Editing an antibody against the repressor of dicB

The surface that this antibody Fv covers is formed mainly by a helix near the target's N terminus and a loop further along the chain, where acidic side chains lie beside hydrophobic ones. The target is the Escherichia coli repressor protein of division inhibition gene dicB. All structures and effects on binding here are a prediction model's presumably reasonable guesses, not measurements.

Target sequence: MLKTDALLYFGSKTKLAQAAGIRLASLYSWKGDLVPEGRAMRLQEASGGELQYDPKVYDEYRKTKRAGRLNNENHS

Starting design: VH: EVQLVQSGAEVKKPGSSVKVSCKASGYNIDVFYLHWVRQAPGQGLEWIGEIRAFSDSTKYNQKFKDRATLTVDKSTSTAYMELSSLRSEDTAVYYCARQRTVSYPYGMGVWGQGTLVTVSS VL: DIQMTQSPSSVSASVGDRVTITCKASQSISDYLAWYQQKPGKSPKLLIYKGNNLESGVPSRFSDSGSGTDFTLTISSLQPEDFATYFCQQTYSLPATFGGGTKVEIK

Predicted complex (target, then binder):
Amino acid sequence: MLKTDALLYFGSKTKLAQAAGIRLASLYSWKGDLVPEGRAMRLQEASGGELQYDPKVYDEYRKTKRAGRLNNENHS
Amino acid sequence: EVQLVQSGAEVKKPGSSVKVSCKASGYNIDVFYLHWVRQAPGQGLEWIGEIRAFSDSTKYNQKFKDRATLTVDKSTSTAYMELSSLRSEDTAVYYCARQRTVSYPYGMGVWGQGTLVTVSS
Amino acid sequence: DIQMTQSPSSVSASVGDRVTITCKASQSISDYLAWYQQKPGKSPKLLIYKGNNLESGVPSRFSDSGSGTDFTLTISSLQPEDFATYFCQQTYSLPATFGGGTKVEIK
Repeated sequence: MLKTDALLYFGSKTKLAQAAGIRLASLYSWKGDLVPEGRAMRLQEASGGELQYDPKVYDEYRKTKRAGRLNNENHS
Repeated sequence: EVQLVQSGAEVKKPGSSVKVSCKASGYNIDVFYLHWVRQAPGQGLEWIGEIRAFSDSTKYNQKFKDRATLTVDKSTSTAYMELSSLRSEDTAVYYCARQRTVSYPYGMGVWGQGTLVTVSS
Repeated sequence: DIQMTQSPSSVSASVGDRVTITCKASQSISDYLAWYQQKPGKSPKLLIYKGNNLESGVPSRFSDSGSGTDFTLTISSLQPEDFATYFCQQTYSLPATFGGGTKVEIK
């Protein structure tokens, strides 16, 4: 679930934060291009399934980050 | 309520062009992929192409890429499909359809009522 | 292009019958399959998307099984409103091709 797709769907950062069940301030701590995986299922429910959580997307994202982090061997 | 309302039936001569409109309501037309599909009389469904205005993404079935043009007017919430160099085999009902989900290809959840285009000499 | 071979092309059935419709892809489409119902003079209606996800308002008598290349739509107990034409569609790659359709008719 891309952050840009979720923001576009809900129309504002305030509405996205409300749908994700977080404070707006917490939204600004989100890093990378994806909605945090722990929030994706909640956003799927809040959107009536029009936004979808796909675990494979997150698995591929971690695989790419893991490959880029092999230099550090850990969770960069 | 999400709705797609298409322009009325058209009768065209071979070699001319047609432009079918699809007015979206109940959602931001910019957000979702909008697909175009046709159905010749008594026939199956044929995918023409897709457009997502937010990402400037437009893809065509290779069969139509030289004759079909998909556009979106965000200010009127209206999508258009233009088909040029019309032939009798282009006689069909043309549908616009919104993708079920924002970015994942999970089929077409909302359909327009269809527009009959008849191409006759 | 991925070809979708749908069978049978028609089936005659009675109310209460179990109806099965098959759809075969020319290559693996994972579970990126959708099923549509179309009544005469009407637009297609989405029934099932991405494998066995039932669209809202679709009765539980409709189900899908399969993955990869072979998929089956099942209507467990046919109702009068289920007499229609059914289409599968692969949504794995572009162009998003449809099956040829299966007309379910009154016996």

Residues are numbered sequentially along each chain, not by an antibody scheme. At the start, heavy V31, F32 and F54 rest against the target helix at L8 or Y9. Heavy R52 and R98 form salt bridges with target D5 and E50, respectively, and heavy V102 in CDR-H3 touches both helix and loop. Each step edits the working design, the best so far, and is judged against it.

Step 1. Per the model, binding after heavy V31Y+R100K moves sharply downward. Before the edits, heavy V31 in CDR-H1 touches target L8, and heavy R100 in CDR-H3 hydrogen-bonds to the backbone of target G49. The variant cannot be placed reliably, so its contacts are unknown and neither edit can be blamed alone. Both are dropped.

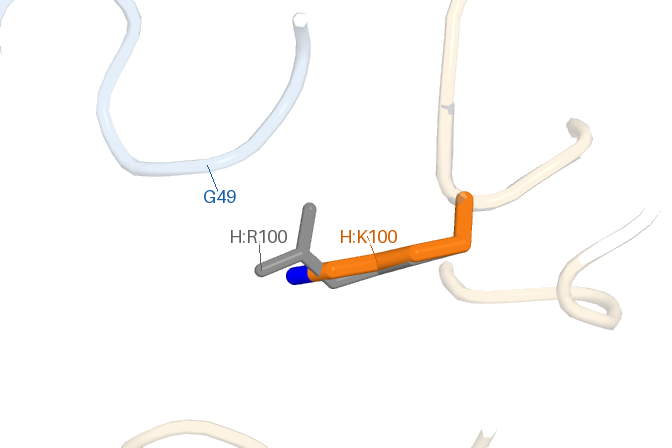
Heavy R100K near target G49, with the old binder laid onto the new pose, the old side chain gray, the new one orange and the target blue. These views use one predicted model apiece and draw its polar contacts as dashes; a bond that most other predictions lack is treated as absent in the text.

Step 2. The model says heavy S103R strengthens the interface. This CDR-H3 serine hydrogen-bonds to target D5, whereas arginine forms a salt bridge with D5 and lies against target L2. The pose shifts, and heavy Y104 loses its hydrogen bond to the backbone of target M1. Charge pairing and longer reach probably outweigh that loss. The edit is kept.

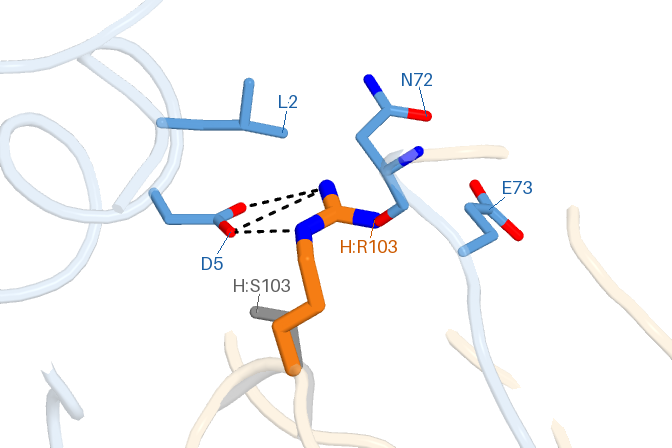
Heavy S103R with target L2, D5, N72 and E73.

Step 3. The predicted outcome of heavy F54Y+T58A is a slight improvement. Both positions lie in CDR-H2. Either ring at heavy 54 rests on target L8, and heavy 58 makes no lasting contact before or after, so the contacts do not explain the gain. Both edits are kept.

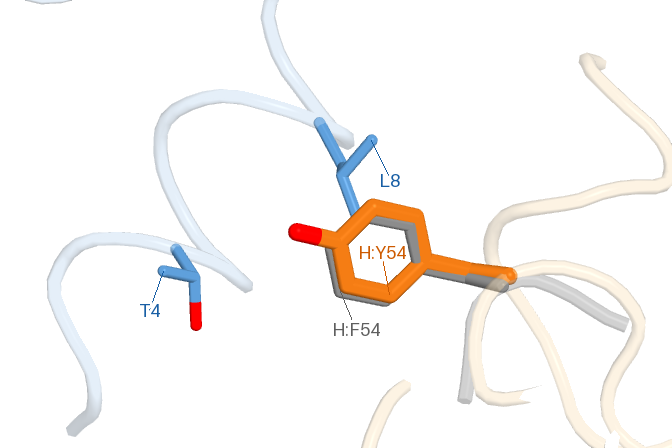
Heavy F54Y with target T4 and L8.

Step 4. After heavy F32W, modelled binding moves downward. The larger CDR-H1 ring still meets target Y9 and E50, but heavy V31, T101 and R103 lose their packing against target Y9, E50 and D5, respectively. The extra bulk may unsettle the fit, and new salt bridges from heavy R52 and R103 to target E73 apparently fail to compensate. Phenylalanine stays.

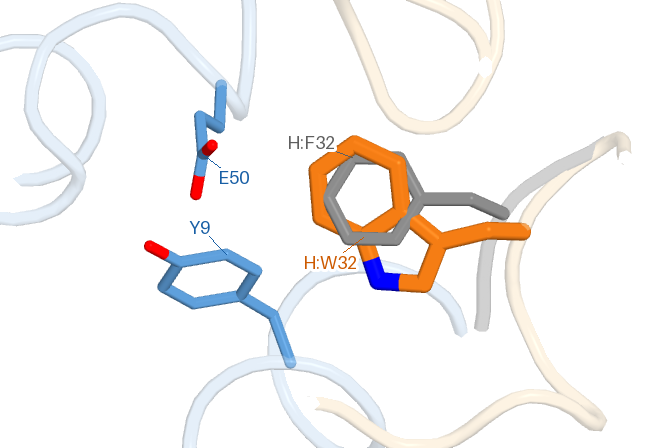
Heavy F32W with target Y9 and E50.

Step 5. The model says heavy R100N+V102R+R103W greatly weakens the interface. In the working design, heavy R100 only grazes the target loop, but heavy V102 nestles against target D5 and L51 and shares a backbone hydrogen bond with target E50. The variant has no dependable pose. Crowding the valine's site or removing the heavy R103 salt bridge could each be costly, but the effects cannot be separated. None is kept.

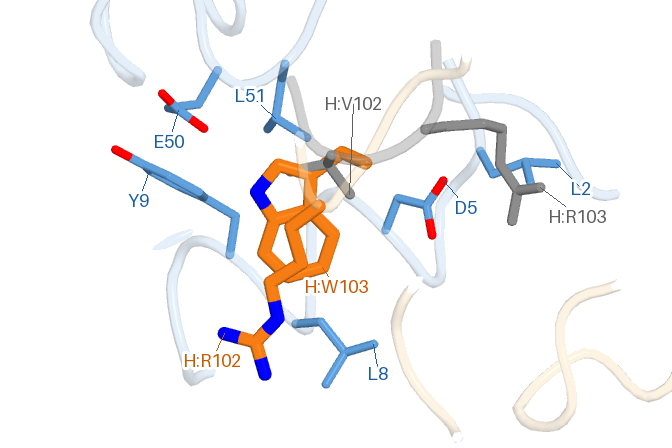
Heavy V102R+R103W with target L2, D5, L8, Y9, E50 and L51.

Step 6. For heavy S55D+Y104G+M108F, the computed outcome is an improvement. Heavy Y104 lies against target Q52 and D54; with glycine there, in a shifted pose, the position just brushes H75 and S76 at the target's C terminus. Heavy 55 in CDR-H2 and 108 in CDR-H3 have no steady contact in either form. Losing the ring may let CDR-H3 settle differently, although no edit is isolated. All are carried forward.

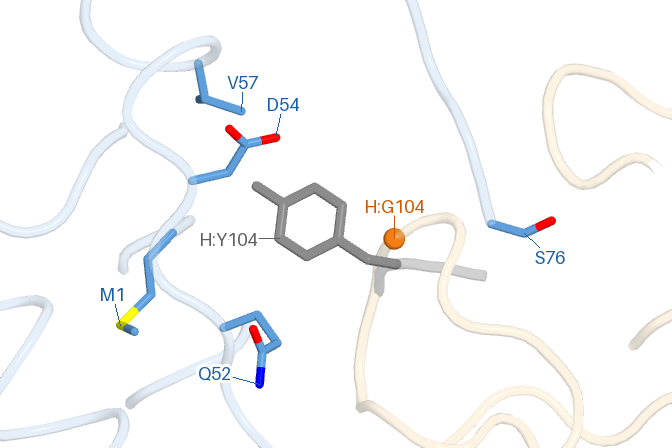
Heavy Y104G with target M1, Q52, D54, V57 and S76.

Step 7. Per the model, binding after heavy V31F + light S30Y falls steeply. Heavy V31 has been sitting against target L8 and Y9, while light S30 in CDR-L1 scarcely reaches target K56. Both edits add an aromatic ring, but without a trustworthy pose, crowding is only a guess. The working design stands.

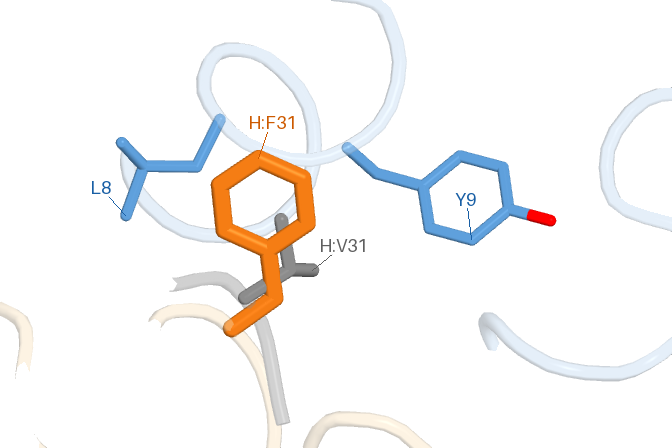
Heavy V31F with target L8 and Y9.

Step 8. The model says heavy R98E + light D31Q severely weakens the interface. Heavy R98 in CDR-H3 pairs with target E50, whereas light D31 in CDR-L1 only skims target K56. No reliable placement emerges. Turning a salt bridge into a meeting of negative charges is the likelier cause, though it is not tested alone. Both edits are discarded.

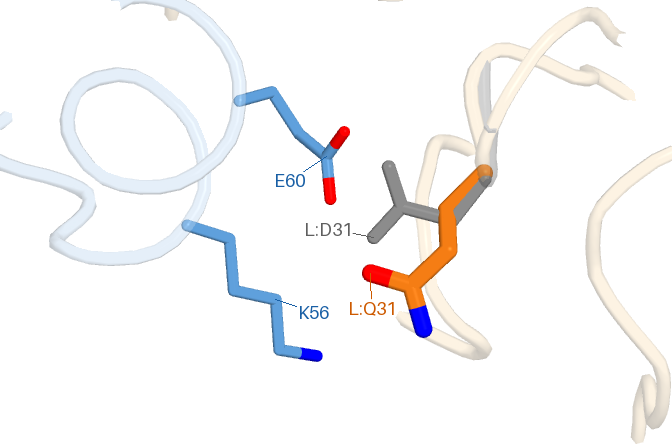
Light D31Q near target K56 and E60, with the old binder laid onto the new pose.

Step 9. The predicted outcome of heavy Y33A+R103S is a large loss. Alanine gives up the contact between heavy Y33 in CDR-H1 and target S76. Serine hydrogen-bonds to target D5 but lacks arginine's salt bridge and its reach to target L2. Either loss may matter, despite a shifted pose that restores the hydrogen bond from heavy R100 to target G49. Neither edit is kept.

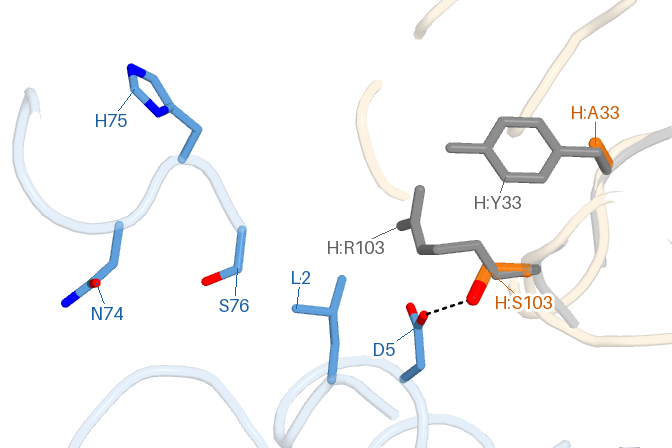
Heavy Y33A+R103S with target L2, D5, N74, H75 and S76.

Step 10. With light Y92K, modelled binding moves upward. This CDR-L3 tyrosine has no persistent target contact, and lysine comes just within reach of target E73. Attraction between opposite charges is plausible, although so faint a contact is thin evidence. The edit joins the working design.

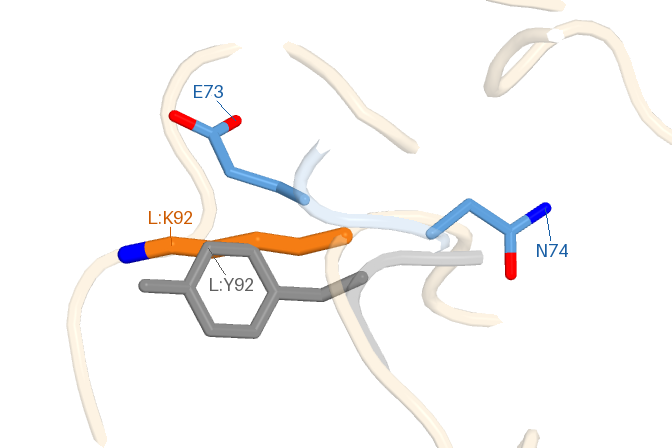
Light Y92K with target E73 and N74.

Step 11. The model says heavy R103W greatly weakens the interface. Arginine now touches target L2, D5 and S76, whereas tryptophan turns to target V57 and H75 and cannot form the salt bridge. Heavy Y33 and heavy E50 also trade target S76 for H75. Aromatic bulk seems a poor substitute for positive charge here, and arginine stays.

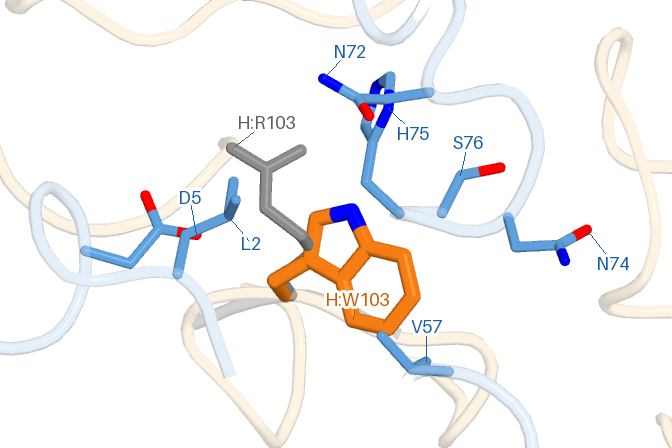
Heavy R103W with target L2, D5, V57, H75 and S76.

Step 12. For heavy V31F alone, the computed outcome is a large loss. As in step 7, the variant finds no dependable pose, so this edit suffices without light S30Y. Together with the tyrosine in step 1, it suggests that the space beside target L8 and Y9 fits valine but not a ring. Valine is retained.

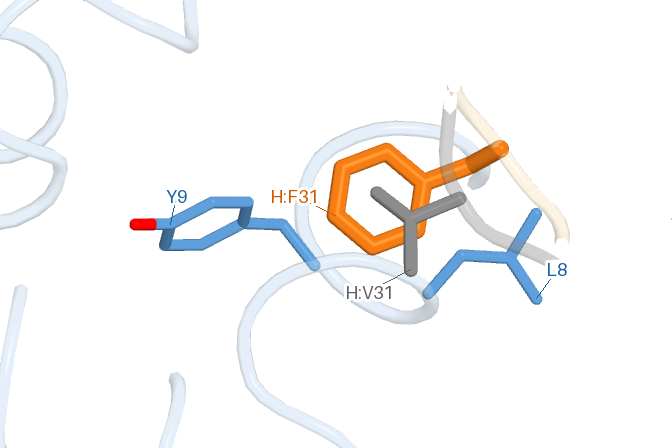
Heavy V31F beside target L8 and Y9.

Step 13. Per the model, binding after heavy G104Q moves downward. Glycine now shares a backbone hydrogen bond with target S76; glutamine instead leans on target Q52, as the original tyrosine does. Heavy Y33 and heavy E50 again move from target S76 to H75. A side chain here may keep the target's tail from approaching CDR-H3 closely. Glycine stays.

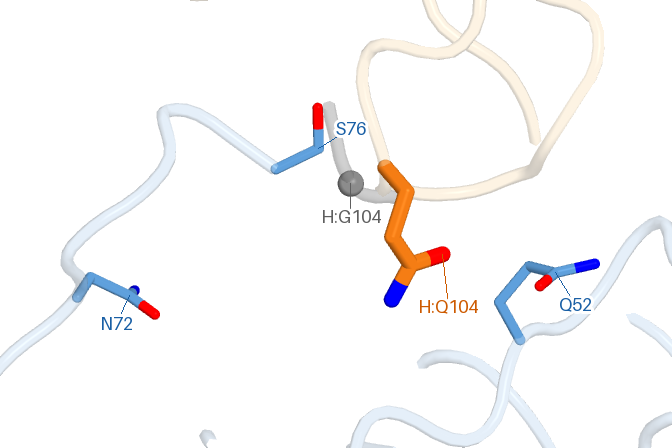
Heavy G104Q with target Q52, N72 and S76.

Step 14. The model says heavy R103S + light K92L weakens the interface sharply. Serine offers target D5 only a hydrogen bond, and leucine grazes target E73 and H75 without lysine's charge. Target S76 leaves heavy Y33 and E50 for heavy H35 and F108. Removing positive charge near both target acids may explain the result. Both edits are dropped.

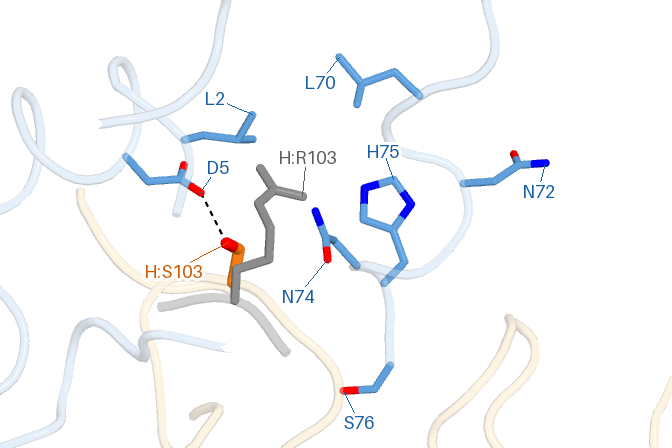
Heavy R103S with target L2, D5, N74, H75 and S76.

Step 15. The predicted outcome of heavy R103S alone is a loss. The salt bridge to target D5 again becomes a hydrogen bond. The pose shifts, and heavy Y33 and E50 release target S76, while light K50 gains a salt bridge to target D54. The drop is smaller than in step 14, suggesting that light K92L adds harm there. Arginine is retained.

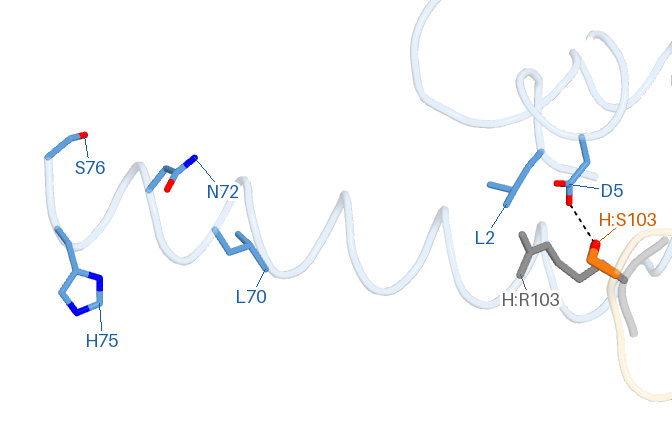
Heavy R103S with target L2, D5, L70, N72, H75 and S76.

The best design is the one from step 10, carrying heavy F54Y+S55D+T58A+S103R+Y104G+M108F and light Y92K. It is predicted to bind far better than the start, with a confidently modelled interface.

Final design: VH: EVQLVQSGAEVKKPGSSVKVSCKASGYNIDVFYLHWVRQAPGQGLEWIGEIRAYDDSAKYNQKFKDRATLTVDKSTSTAYMELSSLRSEDTAVYYCARQRTVRGPYGFGVWGQGTLVTVSS VL: DIQMTQSPSSVSASVGDRVTITCKASQSISDYLAWYQQKPGKSPKLLIYKGNNLESGVPSRFSDSGSGTDFTLTISSLQPEDFATYFCQQTKSLPATFGGGTKVEIK

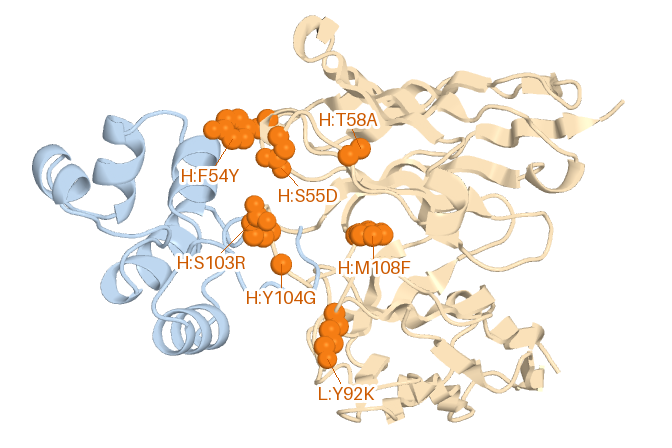
The final complex, with the target pale blue, the binder pale orange and side chains that differ from the start as orange spheres.

The predictions favor a binder that meets this target's acids with positive charge: arginines at heavy 52 and 103 for target D5, arginine at heavy 98 for target E50, and lysine at light 92 near target E73. The evidence is clearest at heavy 103, where both serine and tryptophan fare worse.

Around target L8 and Y9, they favor compact valines at heavy 31 and 102, phenylalanine at heavy 32 and an aromatic ring at heavy 54, with heavy T101 and Y106 covering target Q52. Glycine at heavy 104 appears to leave room for target S76, which heavy Y33 and E50 also hold. The changes to avoid are a ring at heavy 31, a larger ring at heavy 32, a long side chain at heavy 104, and loss of the positive charges facing the target's acids.